# Reshaping a helical minibinder for a Chloroflexota response regulator

The target is a response regulator transcription factor from Chloroflexota, possibly just one domain of it.

Target sequence: MARAEAVLRRVKGKVQQVLTRGAITLNETTGAVTVDDEPVALSQAQMALLATFMRHPNQVLTREQLISLTFSNDFEGFDRAIDSQIARLRKQINRDGREPIQTVYGAGYRFVSEDA

Starting design, a 63-residue minibinder: PSLQAIARELMARLDPDDQDPAFDMMLRISQALRRAEDVEETRRRLSRELIRFARERLERAAQ

This is the structural model for those sequences.
Amino acid sequence: MARAEAVLRRVKGKVQQVLTRGAITLNETTGAVTVDDEPVALSQAQMALLATFMRHPNQVLTREQLISLTFSNDFEGFDRAIDSQIARLRKQINRDGREPIQTVYGAGYRFVSEDA
Amino acid sequence: PSLQAIARELMARLDPDDQDPAFDMMLRISQALRRAEDVEETRRRLSRELIRFARERLERAAQ
Repeated sequence: MARAEAVLRRVKGKVQQVLTRGAITLNETTGAVTVDDEPVALSQAQMALLATFMRHPNQVLTREQLISLTFSNDFEGFDRAIDSQIARLRKQINRDGREPIQTVYGAGYRFVSEDA
Repeated sequence: PSLQAIARELMARLDPDDQDPAFDMMLRISQALRRAEDVEETRRRLSRELIRFARERLERAAQ
């Protein structure tokens, strides 16, 4: 019998959503995130934010867009609270010489990816 | 003020360590609303839970 992860991929008839950008790999089904193949611990909301960034590589996303894309339109106007979540996410994924989420002052944030 | 506006105000005042679970609650609320038969009743109930969480944390931090 296949492992639960393999069974989920086959039973659903769709390829499991595994996103890879540079050194970062995210499995949206299990919530597993690695940087340089090392596991990192993210909250569910931080993982969802990372997924949003990885689906929009090299695109400037406003705080409103990050809320809407990650949590839906039900939370429009919660944009002022997101900076702390971005800071915590950065602490988990930044490495020496690599900071994939960059602030675009006056506009929002951008996930920088070489292969996009 | 609406329950959503109250929740938004309270969340903006939370320490970062308390914002993590509050954002996880937001994600769960979004998912629950997609499946709800009575969206407005569900929104009110879950918004009150988020507000209560945020108030309890702000009260604890003020001690």

The binder rests mainly on its second helix, where F23, M26, L27 and I29 cover a hydrophobic patch centred on target F71, F75 and F78. At one edge, binder D17 and D20 form salt bridges with target R88. At another, binder Q4, L33 and R43 meet target D74.

All structures and binding effects here are a model's plausible guesses, and none has been measured. Each candidate makes one change to the current lead, the best design so far, and is compared with it.

## 1. D24L

What happens when D24, in the binder's second helix, becomes leucine?

Prediction: Binding is expected to diminish sharply, so the starting design remains the lead. D24 hydrogen-bonds to the backbone of target Q44 and A45. Leucine's side chain cannot make these bonds, which may be why the model finds no reliable way to dock the candidate.

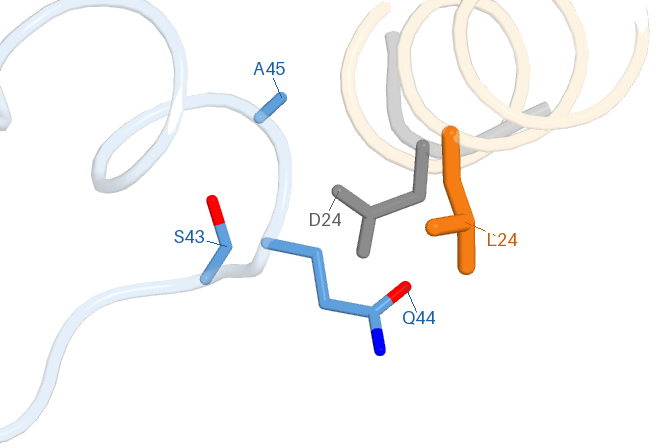
D24L beside target S43, Q44 and A45, with the old side chain gray, the new one orange and target residues blue. Each close-up shows one of several predicted models, with close polar atoms joined by dashes; the description keeps to bonds found in a majority of the models.

## 2. Q4G

How does glycine fare in place of Q4 in the first helix?

Prediction: The candidate is a poorer predicted binder. Q4 lies against target D74 and hydrogen-bonds to its backbone, whereas glycine offers only a backbone-to-backbone bond. Binder L3 and A7 gain contacts, while R8 loses target G77. The missing side chain and glycine's low helix propensity may outweigh the gains.

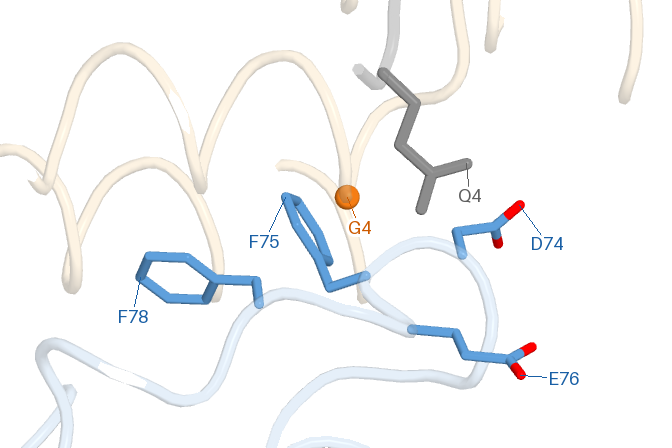
Q4G with target D74, F75, E76 and F78, the old binder laid onto the new pose.

## 3. F23L

What does exchanging F23 for leucine do in the second helix?

Prediction: It is expected to reduce affinity greatly. F23 nestles among target F71, A81, I82 and Q85, but with leucine the complex has no dependable arrangement. Although still hydrophobic, leucine probably fills too little of this space.

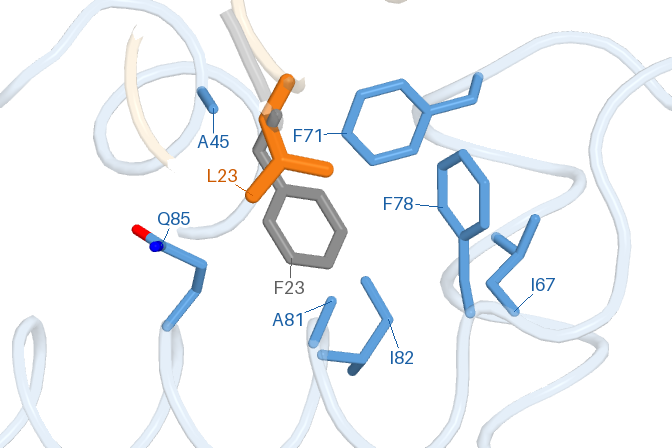
F23L among target A45, I67, F71, F78, A81, I82 and Q85.

## 4. R43Y

What follows from putting tyrosine at R43 in the third helix?

Prediction: This is a far poorer predicted binder. R43 forms a salt bridge with target D74, which neutral tyrosine cannot reproduce. The binder's placement becomes uncertain, suggesting that the charge pair helps hold it.

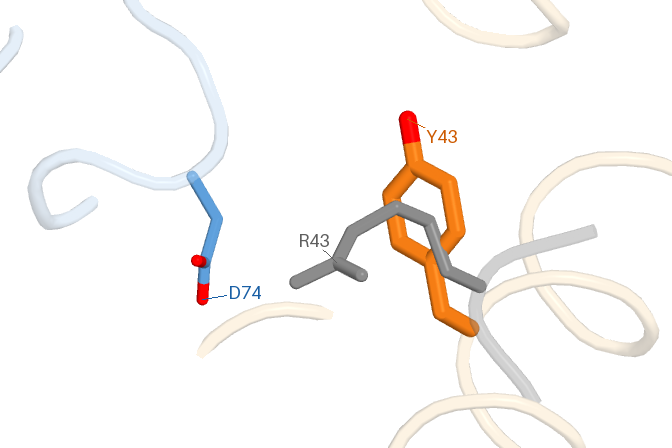
R43Y beside target D74.

## 5. P16G

How does the binder respond to P16G, in the loop after its first helix?

Prediction: The change is predicted to diminish binding. P16 only grazes target R88, and glycine has no lasting contact. The first helix picks up contacts with target D74, F75 and E76, but binder R8 loses target G77 and binder S30 loses its bond to the target F71 backbone. Proline's value may lie in stiffening the loop.

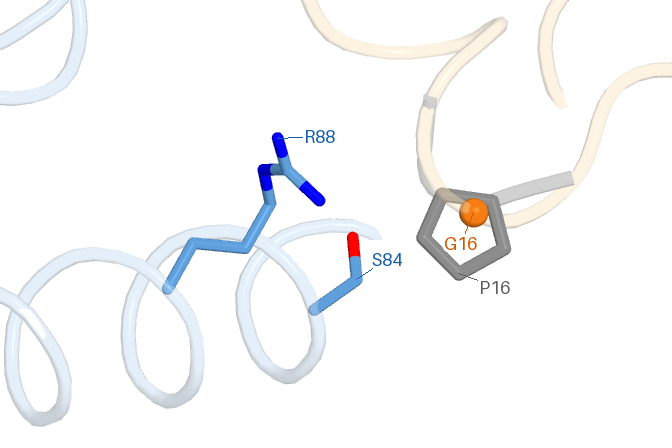
P16G near target S84 and R88.

## 6. Q19V

What is the effect of valine at Q19 in the second helix?

Prediction: Expected affinity drops. Q19 hydrogen-bonds to target S84, while valine simply rests against S84 and Q85. A nonpolar, branched side chain seems a poor trade at this polar edge, and valine is also less comfortable in a helix.

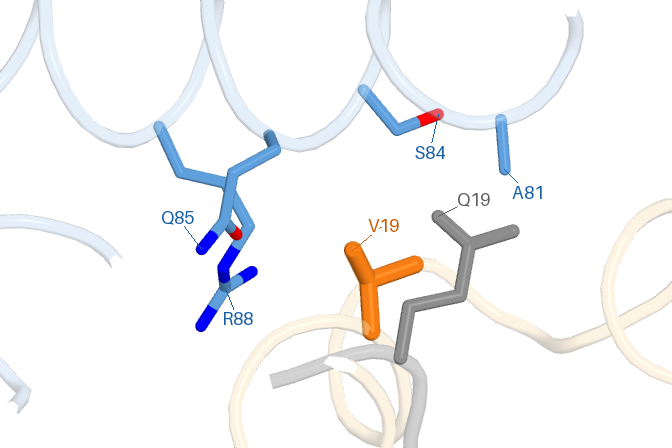
Q19V with target A81, S84, Q85 and R88.

## 7. L33Q

What if L33, late in the second helix, becomes glutamine?

Prediction: Binding is predicted to diminish greatly. L33 leans on target D74, and with glutamine the model cannot settle on a bound position. A polar residue might seem a natural neighbour for aspartate, but leucine may supply nonpolar packing that supports this end of the binder.

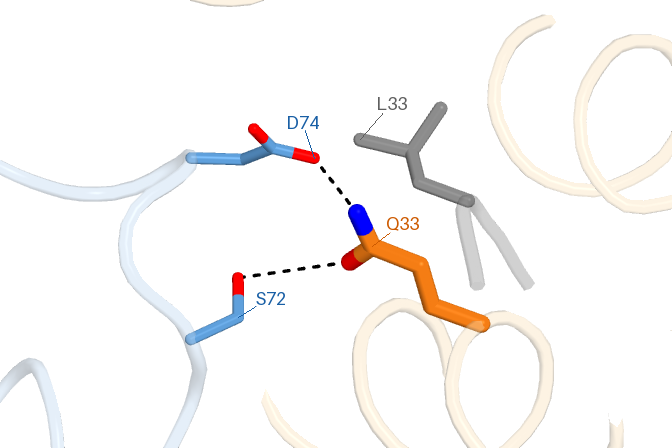
L33Q near target S72 and D74.

## 8. S30M

How does methionine do at S30 in the second helix?

Prediction: It makes a much poorer predicted binder. S30 sits against target F71 and hydrogen-bonds to its backbone. Methionine lacks the hydroxyl and needs more room, either of which could explain why no trustworthy complex emerges.

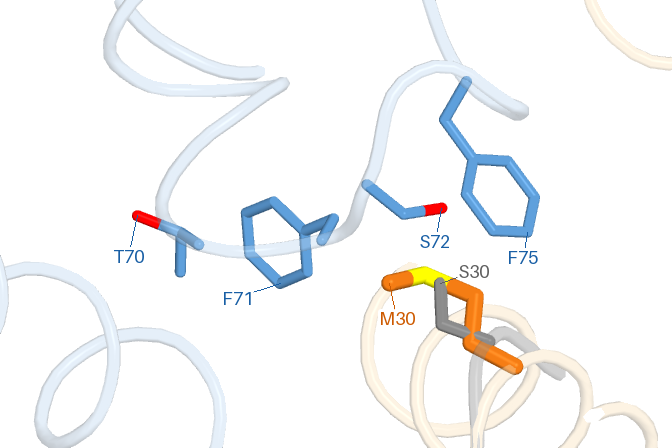
S30M with target T70, F71, S72 and F75.

## 9. I29Y

Where does changing I29 to tyrosine, in the second helix, leave the design?

Prediction: The change is expected to reduce affinity. I29 fits against target F75, which tyrosine hardly reaches. Binder L50 gains a contact with target F78, apparently without compensating. A flat ring may suit this spot less well than a compact, branched side chain.

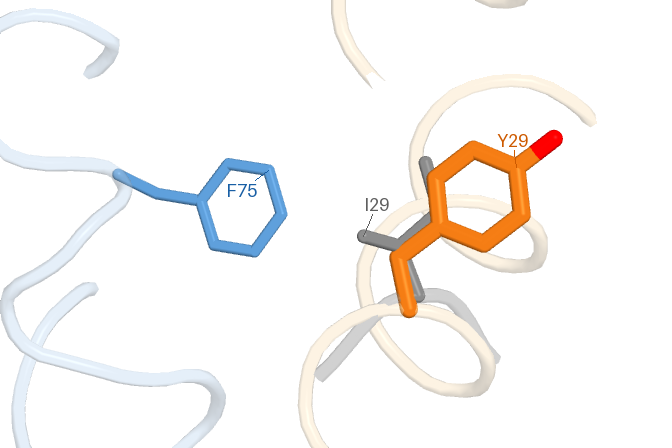
I29Y beside target F75.

## 10. S30W

What does tryptophan bring to position 30?

Prediction: Modelled binding falls steeply. Serine's contact and hydrogen bond with target F71 give way to a complex that the model cannot place with any certainty. Together with S30M, this suggests that the binder runs too close to the target backbone here for a large side chain.

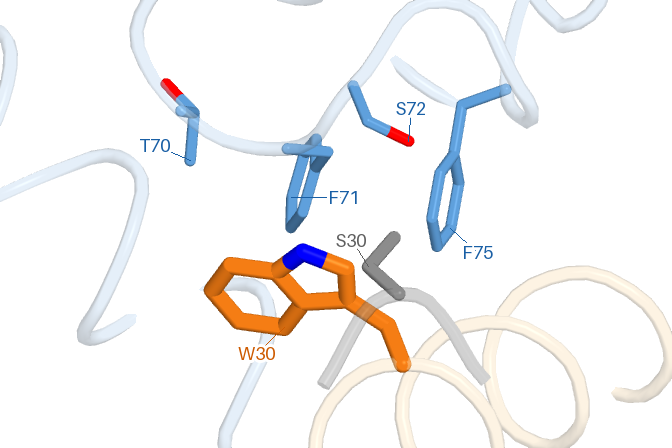
S30W with target T70, F71, S72 and F75.

## 11. L27Y

What comes of replacing L27 with tyrosine in the second helix?

Prediction: The change is predicted to boost binding, and this candidate becomes the current lead. Tyrosine keeps leucine's partners, target Q44, A48 and F71, and neighbouring binder R28 gains a hydrogen bond to target Q44. A broad ring with a polar tip plausibly suits this border between nonpolar and polar surface.

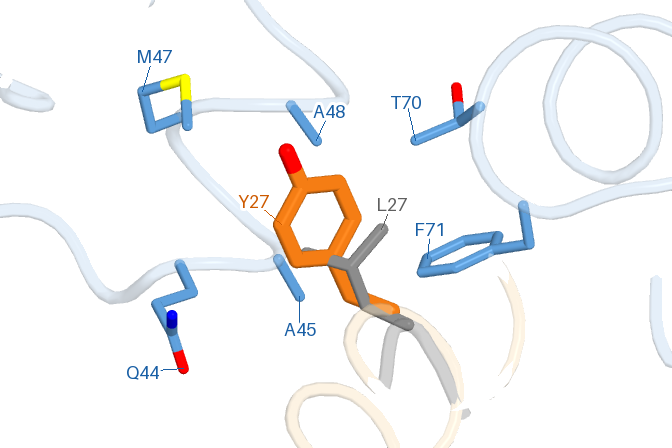
L27Y among target Q44, A45, M47, A48, T70 and F71.

## 12. R57Q

How does glutamine at R57, in the third helix, compare?

Prediction: It gives a better predicted binder and joins L27Y in the current lead. Neither side chain has a persistent target contact. Elsewhere, binder L3 gains target D74 and F75, and binder A7 gains F75. Three contacts disappear, between binder R8, Q19 and F23 and target G77, S84 and F71 respectively. These shifts do not clearly explain the gain.

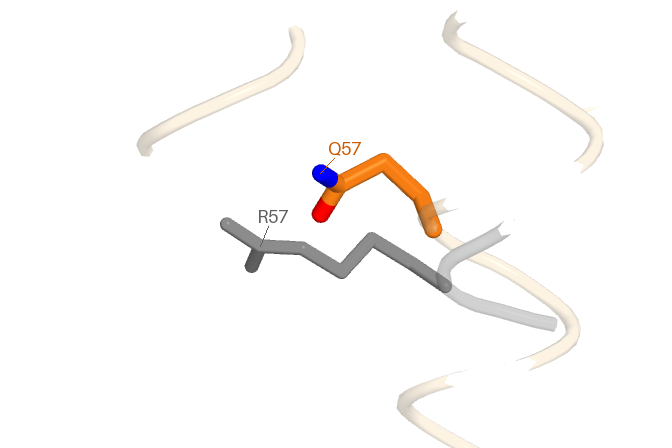
R57Q, the old binder laid onto the new pose, with no target residue close enough to draw.

## 13. I29F

What happens with phenylalanine at position 29?

Prediction: A large reduction in affinity is expected. Like isoleucine, the ring contacts target F75, but binder A7 loses its own contact there. Binder M11, Q19 and F23 gain contacts with target A81, S84 and F71 respectively, so the size of the loss is hard to explain. As with tyrosine, the ring's shape may disturb the fit around F75.

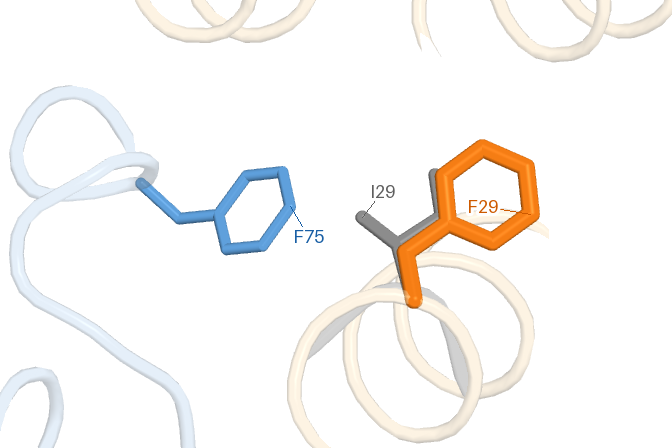
I29F beside target F75.

## 14. D24E

What does lengthening D24 to glutamate do?

Prediction: It is predicted to diminish binding. Aspartate touches target Q44 and bonds to the backbone of Q44 and A45. Glutamate keeps the A45 bond but trades Q44 for target S43, while binder Q4, M11 and Q19 gain contacts. With D24L, this suggests that the site favors both a carboxylate and aspartate's shorter reach.

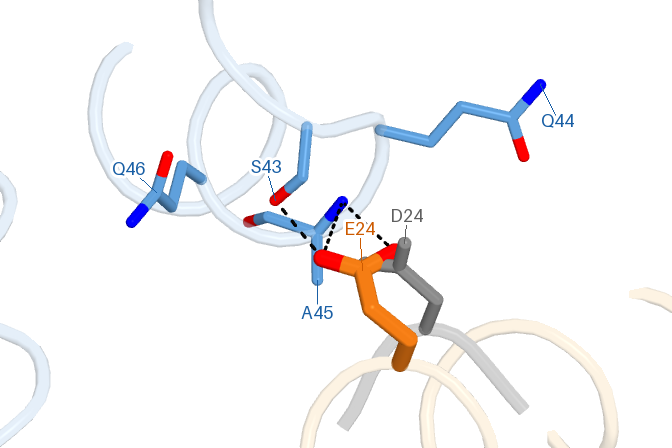
D24E with target S43, Q44, A45 and Q46.

## 15. F23L

How does F23L fare in a lead that carries L27Y and R57Q?

Prediction: The candidate is again a far poorer predicted binder. Phenylalanine reaches target A81, I82 and Q85, whereas leucine keeps only Q85. Binder Q4 adds a backbone bond with target D74, but the lost hydrophobic contacts support the idea that leucine underfills this site.

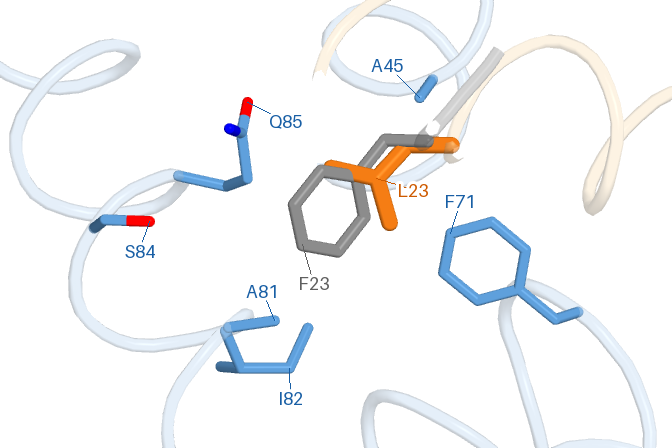
F23L among target A45, F71, A81, I82, S84 and Q85.

## 16. L3R

What if L3, at the start of the first helix, becomes arginine?

Prediction: The change is expected to reduce affinity severely. In the current lead, L3 lies against target D74 and F75. Arginine could in principle pair with D74, yet no convincing docked structure results. A charged group is probably a poor substitute for leucine beside the F75 ring.

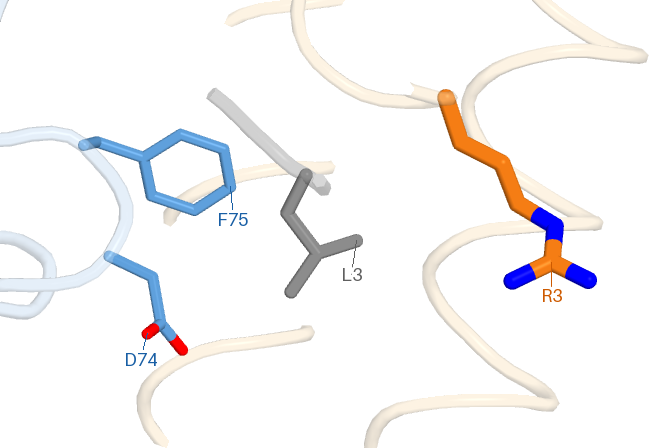
L3R with target D74 and F75, the variant laid onto the earlier design's pose.

## 17. F23W

How does tryptophan perform at position 23?

Prediction: It is expected to enhance affinity, and the current lead takes it on alongside L27Y and R57Q. Tryptophan keeps phenylalanine's contacts with target A81, I82 and Q85 and also reaches F71 and F78. Binder Q4 gains a hydrogen bond to the backbone of target G77. The double ring seems to fill the space that leucine leaves open.

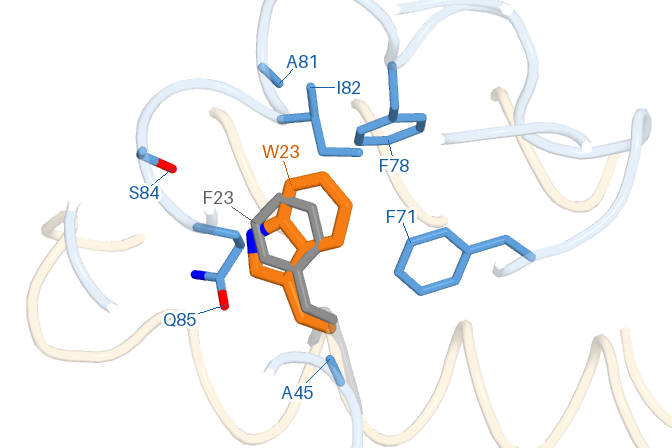
F23W among target A45, F71, F78, A81, I82, S84 and Q85.

## 18. M26Q

What results from glutamine at M26 in the second helix?

Prediction: Binding is predicted to diminish markedly, so the current lead stands. Both side chains touch target F71, F75 and F78, though binder Q4 loses its bond to target G77. Burying a polar amide among three aromatic rings probably costs its hydrogen bonds to water, a penalty that methionine largely avoids.

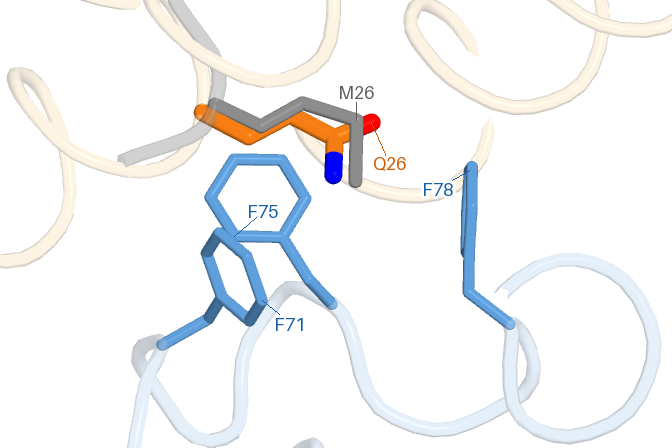
M26Q among target F71, F75 and F78.

## The resulting design

The best design carries F23W, L27Y and R57Q. It is a far better predicted binder than the start, and the model is confident of its interface.

Final sequence: PSLQAIARELMARLDPDDQDPAWDMMYRISQALRRAEDVEETRRRLSRELIRFAREQLERAAQ

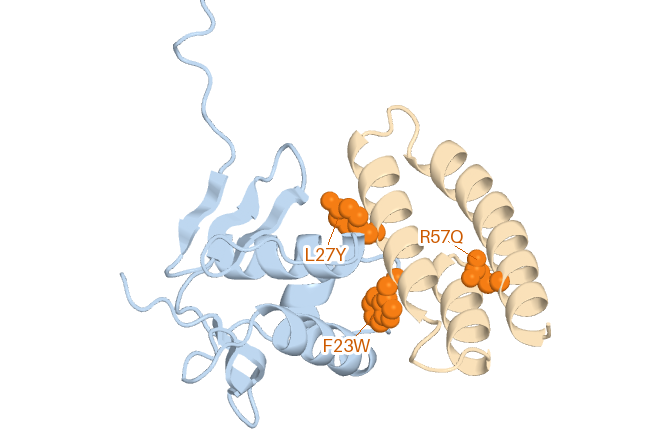
The whole final complex, with the target pale blue, the binder pale orange and side chains that differ from the start as orange spheres.

## What this target wants from a binder

The predictions favor close, largely nonpolar cover for target F71, F75 and F78. On the binder, that means a large aromatic at 23, with tryptophan the best tried, methionine at 26, tyrosine at 27, isoleucine at 29 and leucine at 3.

Around this patch, they favor well-placed polar groups. Binder D24 bonds to the backbone of target Q44 and A45, small S30 fits against target F71 and S72, and R43 pairs with target D74. Binder D17 and D20 pair with target R88, although neither was varied. Keeping binder Q4, P16, Q19 and L33 is also favored, as is glutamine at 57 for reasons that remain unclear.

The changes predicted to weaken binding show what to avoid: leucine at 23, polar or charged replacements at 3, 26 and 33, aromatic rings at 29, bulk at 30, glycine at 4 or 16, valine at 19, a longer or nonpolar side chain at 24, and loss of the positive charge at 43.